The target was an ASCH domain-containing protein.

Target sequence: MVKIELDINGISFFINTTWKTDAVPVVGDIVIVDKESISQFDRVELRKTPSNQAFRWADEEDNAPVLEHFDFDTEMVVKKRTWKFDAEDEEMVCVLKVTFLHHEE

Starting nanobody (VHH), numbered sequentially along the chain: ELQLVESGGGLVQAGGSLTVSCAASGFPLSRLNVGWSRQAPGKERELVAGIKPKGKLLYADTVKGRFTISRDNAKNTLYLQMNSLKPEDTAMYYCAREEADYSGRPGFKLYWGQGTQVTVSG

This is the structural model for those sequences.
């Protein structure tokens, strides 16, 4: 099984997920990211980062934490897949580069 | 078998310093997300500092610049050095580890020890 990490455009670190799968999402797929599937350690950093500093689509007045853009059914589009082997955990990891499906409003 | 035992809490004056320790057994601290949570009376538990397996450090804004987390892999011990303490830092401090839970409702869960009390008097 392959562990999934997320590379969200505008976020400077990869987000750990609870996903391990034999069927890795492909470019163009929509994946649903539940806030509870994000590591609580990653949430510390996501709570500190203002949205207008991370996302080019955020209004310049939107200084709410990045974490507030996640809910129980956040939809993201897979843009790129990067494969790596984690020697310490002895497992394959696929990093999915993703963007928010609906970021207008 | 997996155990986290906190120690080093106590009473300290505002502006003072204190270091709390966590002895871990049953797993190497270097393999999991580990850190310190705190809970003041009537408040929710808050993760205030963390270390990822590859060494990245994380701090809540409320403690950044005042608290320092460190890990001694040889002793399998986690530390939190707390400087410039304020009365609002008064809380039970818990050593925590995070594991991914793939059963039932998938998610990340924190596990923690019994805690050590830190009291900051003004």
């Amino acid at each position: 099984m392959v562990k999934i990490e997320l590379d969200i455009n505008g976020i400077s670190f990869f987000i750990n997920t609870t996903w391990k799968t034999d069927a890795v999402p492909v470019v163009g797929d929509i994946v649903i990211v539940d806030k509870e599937s994000i590591s609580q350690f990653d949430r510390v950093e996501l709570r500190k980062t203002p949205s207008n500093q991370a996302f080019r689509w955020a209004d310049e007045e939107d200084n709410a934490p990045v974490l507030e853009h996640f809910d129980f059914d956040t939809e993201m589009v897979v843009k790129k897949r990067t494969w790596k082997f984690d020697a310490e955990d002895e497992e394959m990891v696929c990093v999915l580069k993703v963007t928010f499906l609906h970021h207008e409003e | 078998e997996l155990q986290l035992v906190e120690s080093g809490g106590g009473l300290v004056q505002a502006g003072g310093s204190l270091t709390v320790s966590c002895a871990a057994s049953g797993f190497p601290l270097s393999r999991l997300n580990v850190g310190w949570s705190r809970q003041a009376p009537g408040k929710e538990r808050e993760l205030v500092a963390g270390i990822k397996p590859k060494g990245k450090l994380l701090y809540a804004d409320t403690v950044k610049g005042r608290f320092t987390i460190s890990r001694d892999n040889a002793k399998n011990t986690l530390y939190l050095q707390m400087n410039s303490l304020k009365p609002e830092d008064t809380a039970m401090y818990y050593c925590a580890r995070e594991e991914a839970d793939y059963s039932g409702r998938p998610g990340f869960k924190l596990y923690w020890g019994q805690g050590t009390q830190v009291t900051v008097s003004g």

The structures and binding effects described here, however plausible, were computed rather than measured.

When E98L was introduced into the binder's CDR3, the predicted verdict for binding was severe impairment. In the starting design, E98 lay against the target's S39 and F41 and made hydrogen bonds to S39 and the backbone of Q40. Leucine has similar bulk but no side-chain oxygen to accept such bonds, which may be why the variant could not be placed reliably on the target.

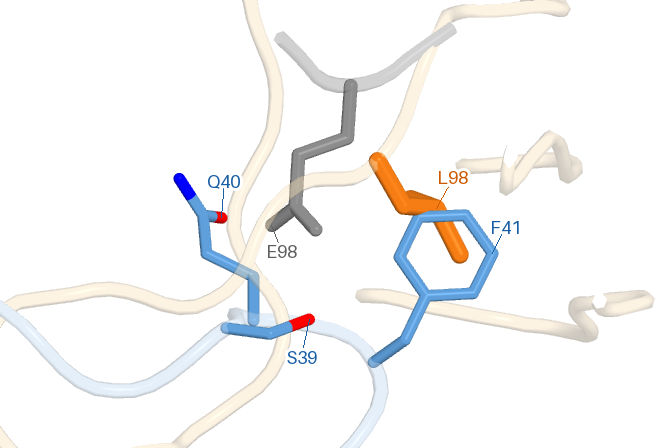
E98L is overlaid on the earlier design's pose, with the old side chain in gray, the new one in orange and the target's S39, Q40 and F41 in blue. Throughout, dashed lines are the polar contacts of just the one model drawn; the text goes by what most predictions agree on, which may be fewer bonds.

With E98S, the binder ranked far below the starting design in predicted binding, again without a dependable pose. Serine can form hydrogen bonds, but it is short and uncharged. Taken with the leucine result, this suggested that neither bulk nor polarity alone was enough, and that the position needed glutamate's reach together with its carboxylate.

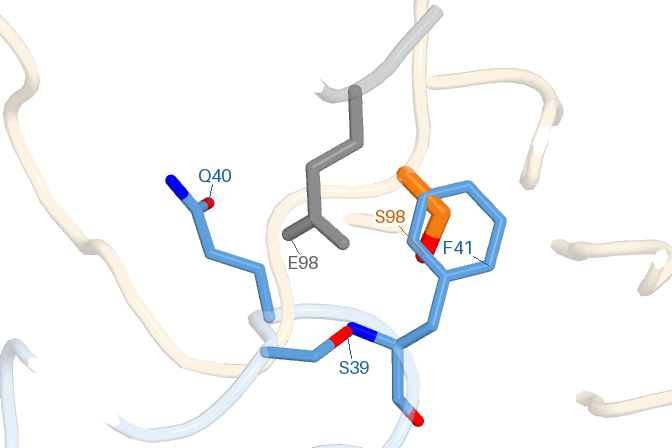
E98S is overlaid on the earlier design's pose beside the target's S39, Q40 and F41.

The thing to know about I51V was that it left the modelled interaction essentially alone. This CDR2 residue only grazed the target's F41, whether as isoleucine or valine, so the missing methyl group probably mattered little to the interface. The mutation was not kept.

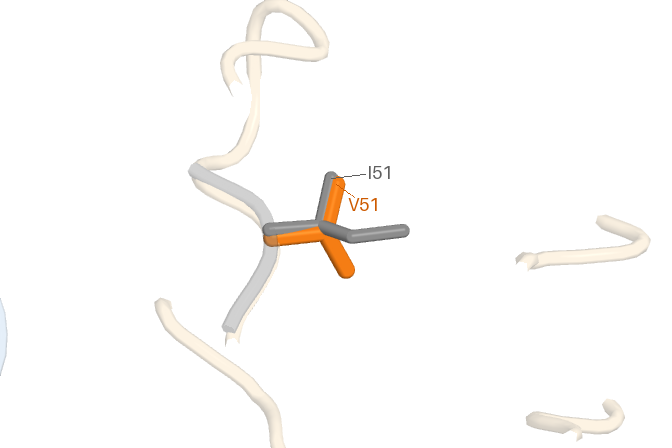
I51V is shown with no target residue near enough to be drawn.

In this binder, A100Q did not appreciably alter predicted binding. A100 in CDR3 brushed the target's T18, and the longer glutamine also reached toward the target's K3 and T17. All of these contacts were faint, so the extra length apparently bought no real grip, and alanine stayed.

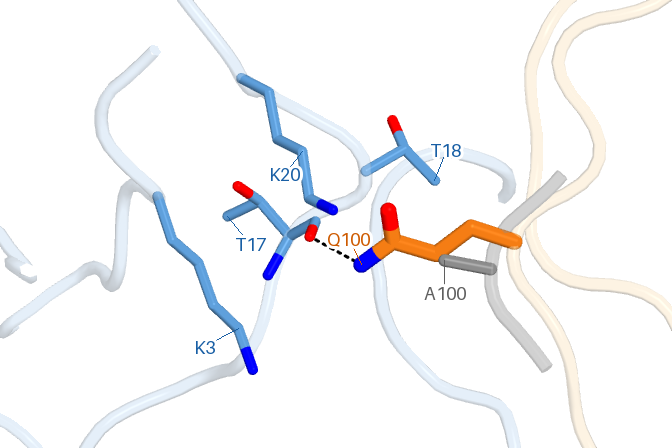
A100Q is shown with the target's K3, T17, T18 and K20.

K52W/E98H was predicted to make a much looser binder than the starting design. It removed both the salt bridge from K52 in CDR2 to the target's D42 and the E98 carboxylate that engaged the target's S39 and Q40, and no convincing complex emerged. The earlier results made position 98 a reasonable suspect, but the pair did not reveal each mutation's share of the damage.

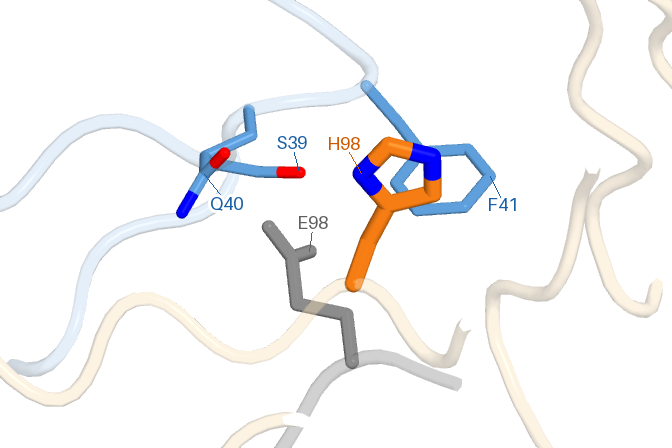
E98H is overlaid on the earlier design's pose near the target's S39, Q40 and F41.

Once G50A was made, the computed interaction was badly undermined. G50 in CDR2 had only a glancing contact with the target's F41, yet adding a methyl group left the binding pose uncertain. The binder's N33, L47, L58 and E98 all gathered around that phenylalanine, and glycine may have supplied the room for its ring. A residue can matter for the space it leaves empty.

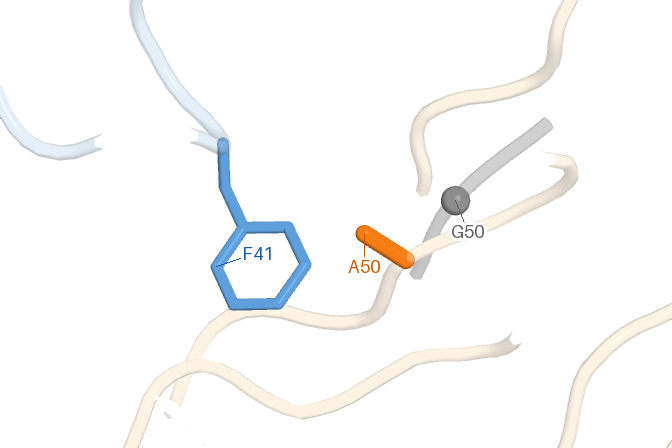
G50A is shown beside the target's F41.

When N33L was introduced into CDR1, the prediction was a large loss of binding. N33 had hydrogen-bonded to the target's S39 while resting against F41, whereas the leucine variant had no trustworthy placement. A hydrophobic residue might seem a natural neighbor for phenylalanine, but this spot apparently also needed a polar group for the serine. The starting design remained the best design so far.

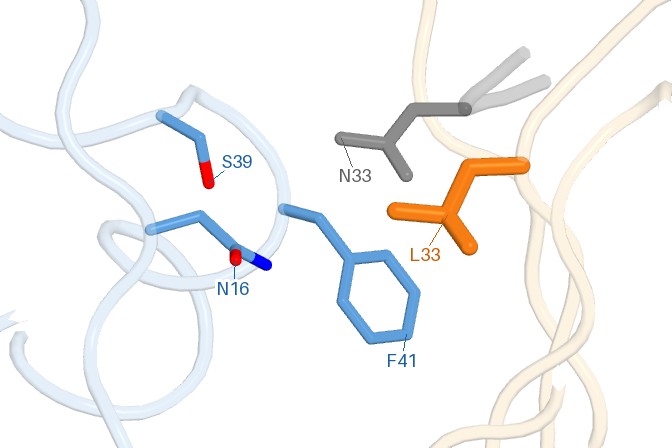
N33L is shown with the target's N16, S39 and F41.

With G107T, the binder ranked above the starting design in predicted binding, and the mutation was carried forward. Both residues at this CDR3 position only skimmed the target's T18 and E36, and the binder's Y102 actually lost its packing against T18. The contacts therefore did not explain the gain. One possibility was that replacing a flexible glycine steadied the loop.

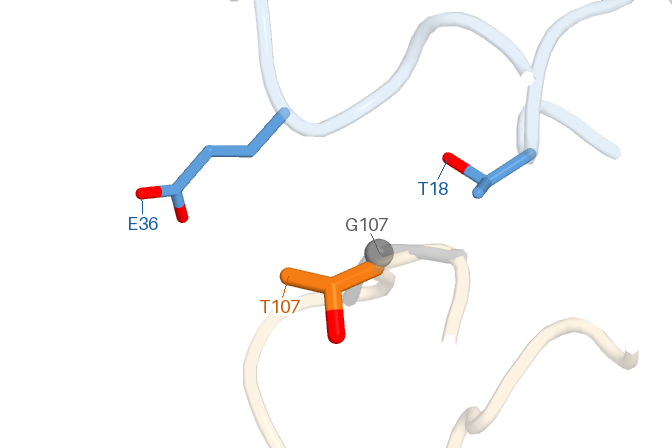
G107T is shown with the target's T18 and E36.

The main point about L58Y/P106R was that it greatly weakened the predicted interaction relative to the G107T design. L58 in CDR2 had nestled against the target's helical residues F41, V44 and E45, while P106 in CDR3 lightly met the target's T18 and S37. The variant gave no reliable pose. Tyrosine may have crowded the helix, or losing proline may have loosened the loop, but the two effects could not be separated.

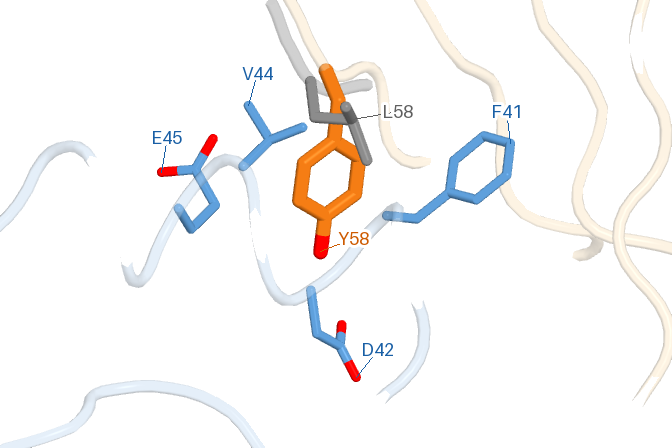
L58Y is shown with the target's F41, D42, V44 and E45.

In the G107T binder, P106E reduced predicted binding. In place of proline's faint contacts, the new residue's backbone formed a hydrogen bond to the target's T18, and the binder's R31 gained a salt bridge to the target's D89. These gains did not account for a loss. Proline restricts backbone motion, and both variants that removed it fared worse, which was consistent with a role in shaping CDR3.

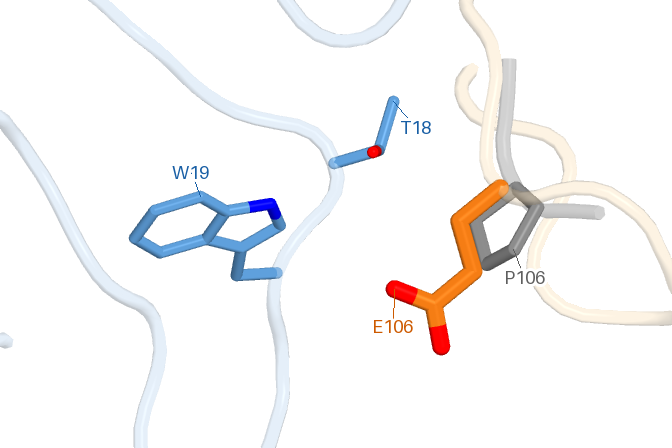
P106E is shown with the target's T18 and W19.

G35Y was expected to make a looser binder than the best design so far. G35 in CDR1 had scarcely reached the target's F41, while tyrosine pressed against Q40 and F41 and hydrogen-bonded to the F41 backbone. In exchange, the binder's N33 lost its hold on the target's S39 and F41, and the binder's L47 also lost F41. The large ring seemed to win its own contacts by disrupting a better arrangement.

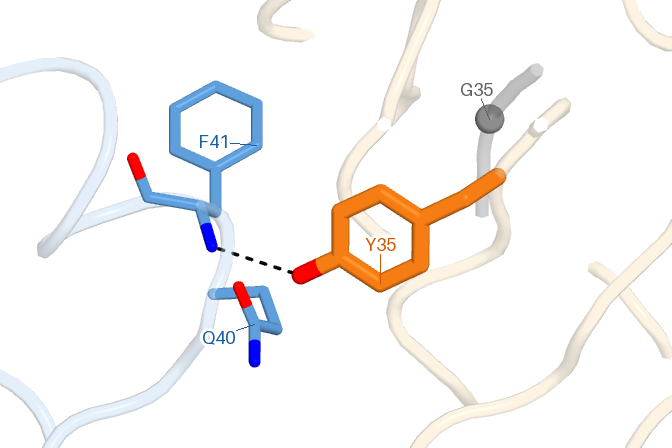
G35Y is shown with the target's Q40 and F41.

Once L58V/F108L was made, the modelled interaction was weakened. F108 in CDR3 had spread across the target's N16, T17, T18, S37, I38 and S39, with backbone hydrogen bonds to E36 and Q40. Leucine retained only the packing against T18 and S39 and the bond to Q40. Meanwhile, V58 kept the target's F41 and E45 but no longer reached V44. Losing the broad aromatic surface looked like the greater cost, although this variant did not isolate it.

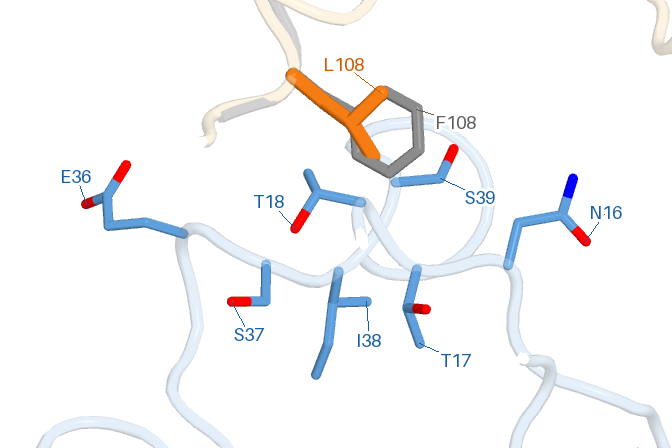
F108L is shown with the target's N16, T17, T18, E36, S37, I38 and S39.

The thing to know about K56R was that it strengthened the predicted interaction, so it joined G107T in the best design so far. K56 in CDR2 had hardly met the target's F13, whereas arginine lay against it and hydrogen-bonded to the target's S12. Arginine's flat guanidinium group suits both aromatic packing and hydrogen bonding, which plausibly explained the gain at unchanged charge. The salt bridge from the binder's R31 to the target's D89 also appeared, though it had accompanied the unfavorable P106E as well.

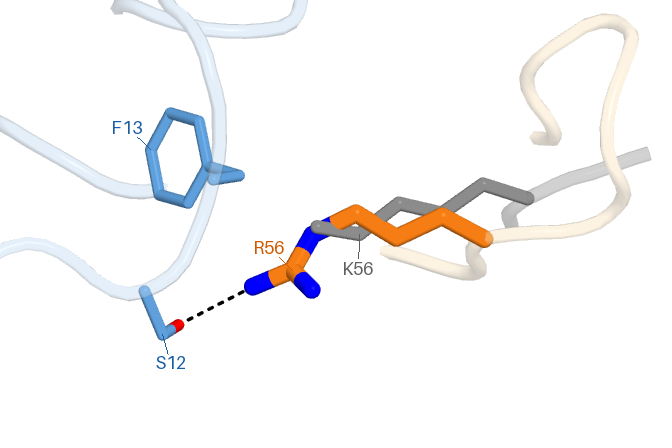
K56R is shown with the target's S12 and F13.

In this updated binder, L58V/T107R boosted predicted binding, and both mutations were carried forward. V58 again gave up the target's V44 while keeping F41 and E45. R107 settled against the target's E36, which threonine had only skimmed, bringing a positive charge near an acidic residue. Elsewhere, the binder's L47 gained packing against the target's Q40, R56 formed a salt bridge to the target's D42, and F108 regained a backbone-to-backbone hydrogen bond with the target's E36 that had been seen earlier. Neither mutation could take sole credit, but valine's presence in an improved design added to the suspicion that F108L had caused the earlier loss.

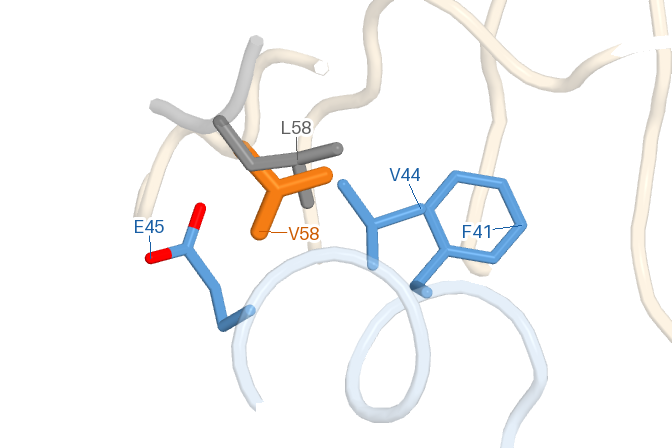
L58V is shown with the target's F41, V44 and E45.

When R107N was introduced, the computed verdict for binding was impairment. Asparagine only brushed the target's T18 and E36, and the backbone bond between the binder's F108 and the target's E36 disappeared. This single mutation supported a contribution from arginine itself, perhaps because its long, positive side chain held the loop close to E36.

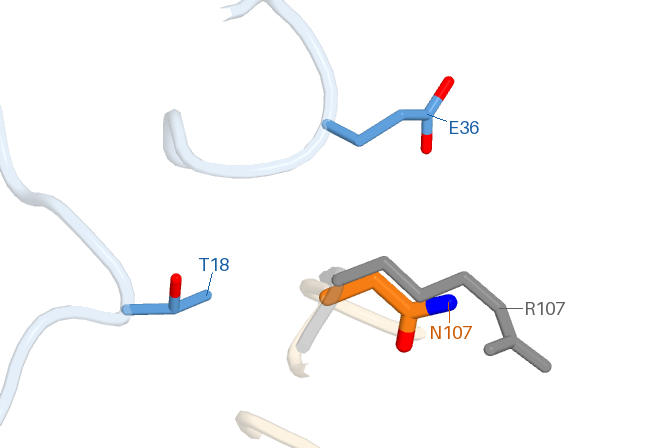
R107N is shown with the target's T18 and E36.

With K52T, the binder ranked below the best design so far in predicted binding. By this stage K52 made a hydrogen bond to the target's N16 as well as its salt bridge to D42, while threonine made no lasting contact with the target. The position appeared to need lysine's length and positive charge.

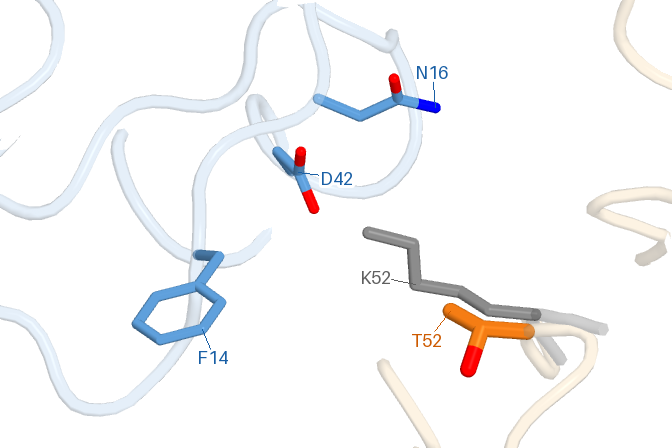
K52T is shown with the target's F14, N16 and D42.

R105D was predicted to make a far looser binder than the best design so far. In that design, R105 in CDR3 formed salt bridges with the target's D34 and D73. Aspartate held no stable contact and was probably repelled by those carboxylates. The effects also spread, as the binder's L47 lost its packing against the target's Q40, and Y102 lost a hydrogen bond to the backbone of the target's T18.

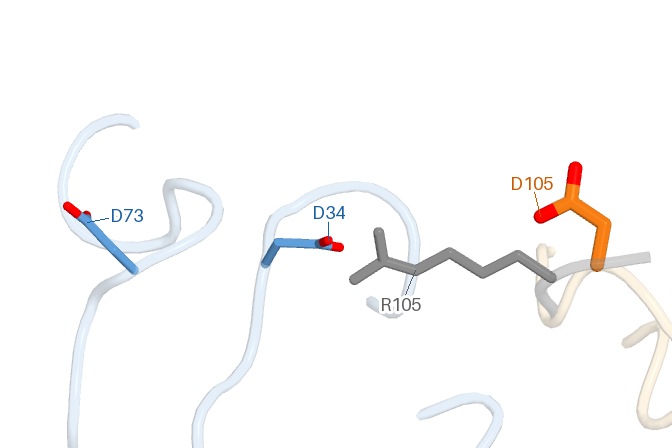
R105D is shown with the target's D34 and D73.

Once S30R was made, the predicted interaction was preserved at about its previous strength. S30 in CDR1 had only a slight contact with the target's E88, and arginine turned this into a salt bridge. Such a pair can yield little at the edge of an interface, where it may barely repay the cost of displacing water and ordering a long side chain. The mutation was not kept.

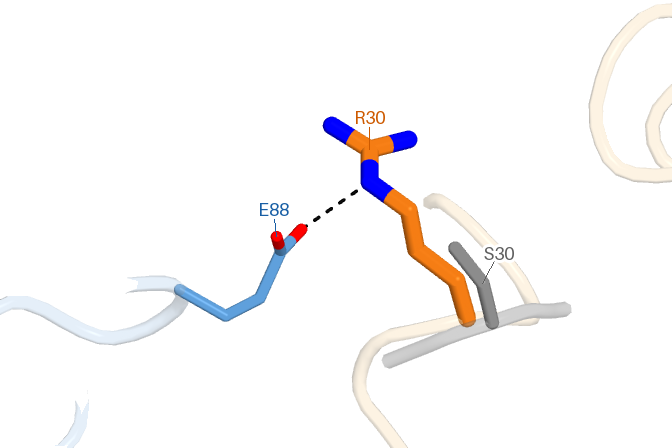
S30R is shown beside the target's E88.

The point to note about Y59V was that it left predicted binding about where it had been. This CDR2 residue bonded to the target's K48 through its backbone, and valine did the same, which probably explained why the ring was dispensable. The binder's L47 lost its packing against the target's Q40 without evident cost. With nothing gained, tyrosine stayed.

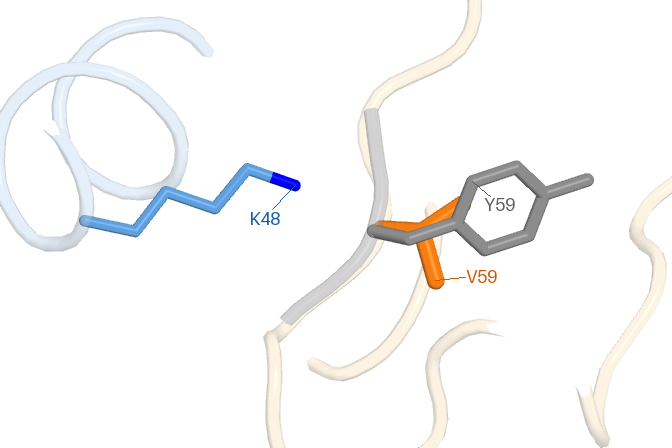
Y59V is shown beside the target's K48.

The best design overall carried K56R/L58V/G107R, with position 107 having passed through threonine. It ranked far above the starting design in predicted binding, and its interface was modelled with confidence.

Final sequence: ELQLVESGGGLVQAGGSLTVSCAASGFPLSRLNVGWSRQAPGKERELVAGIKPKGRLVYADTVKGRFTISRDNAKNTLYLQMNSLKPEDTAMYYCAREEADYSGRPRFKLYWGQGTQVTVSG

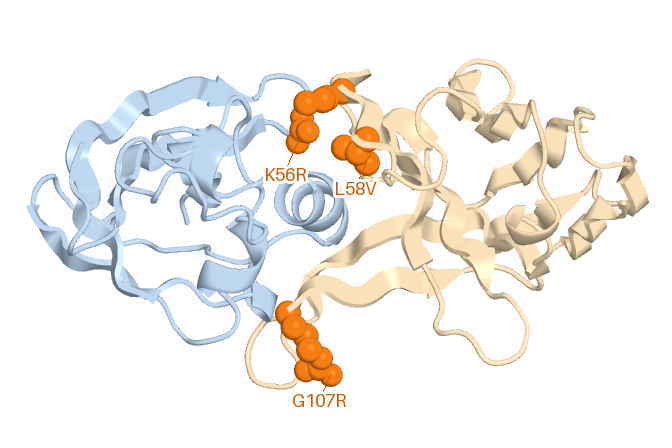
The whole final complex is shown with the target in pale blue, the binder in pale orange and the side chains changed by K56R/L58V/G107R as orange spheres.

Taken together, the predictions favored a binder that fitted closely around the target's F41 while satisfying the polar groups of neighboring S39 and Q40. On the binder, that meant glutamate at 98 and asparagine at 33 for hydrogen bonds, aliphatic side chains at 47 and 58 for packing, and glycines at 35 and 50, apparently to leave room. In CDR3, the favored designs kept a broad aromatic ring at 108 and proline at 106.

Around that core, the predictions favored long, positive binder side chains facing the target's acidic residues: K52 and R56 at D42, R105 at D34 and D73, and R107 at E36, with R56 also lying against the target's F13. The substitutions tried at binder positions 30, 51, 59 and 100 made little difference. The changes to avoid, by these predictions, were replacing the polar partners of the target's S39, crowding its F41, shortening or reversing the binder's positive side chains at 52, 105 and 107, and probably shrinking F108. Added contacts alone did not guarantee better predicted binding, especially where they displaced existing ones.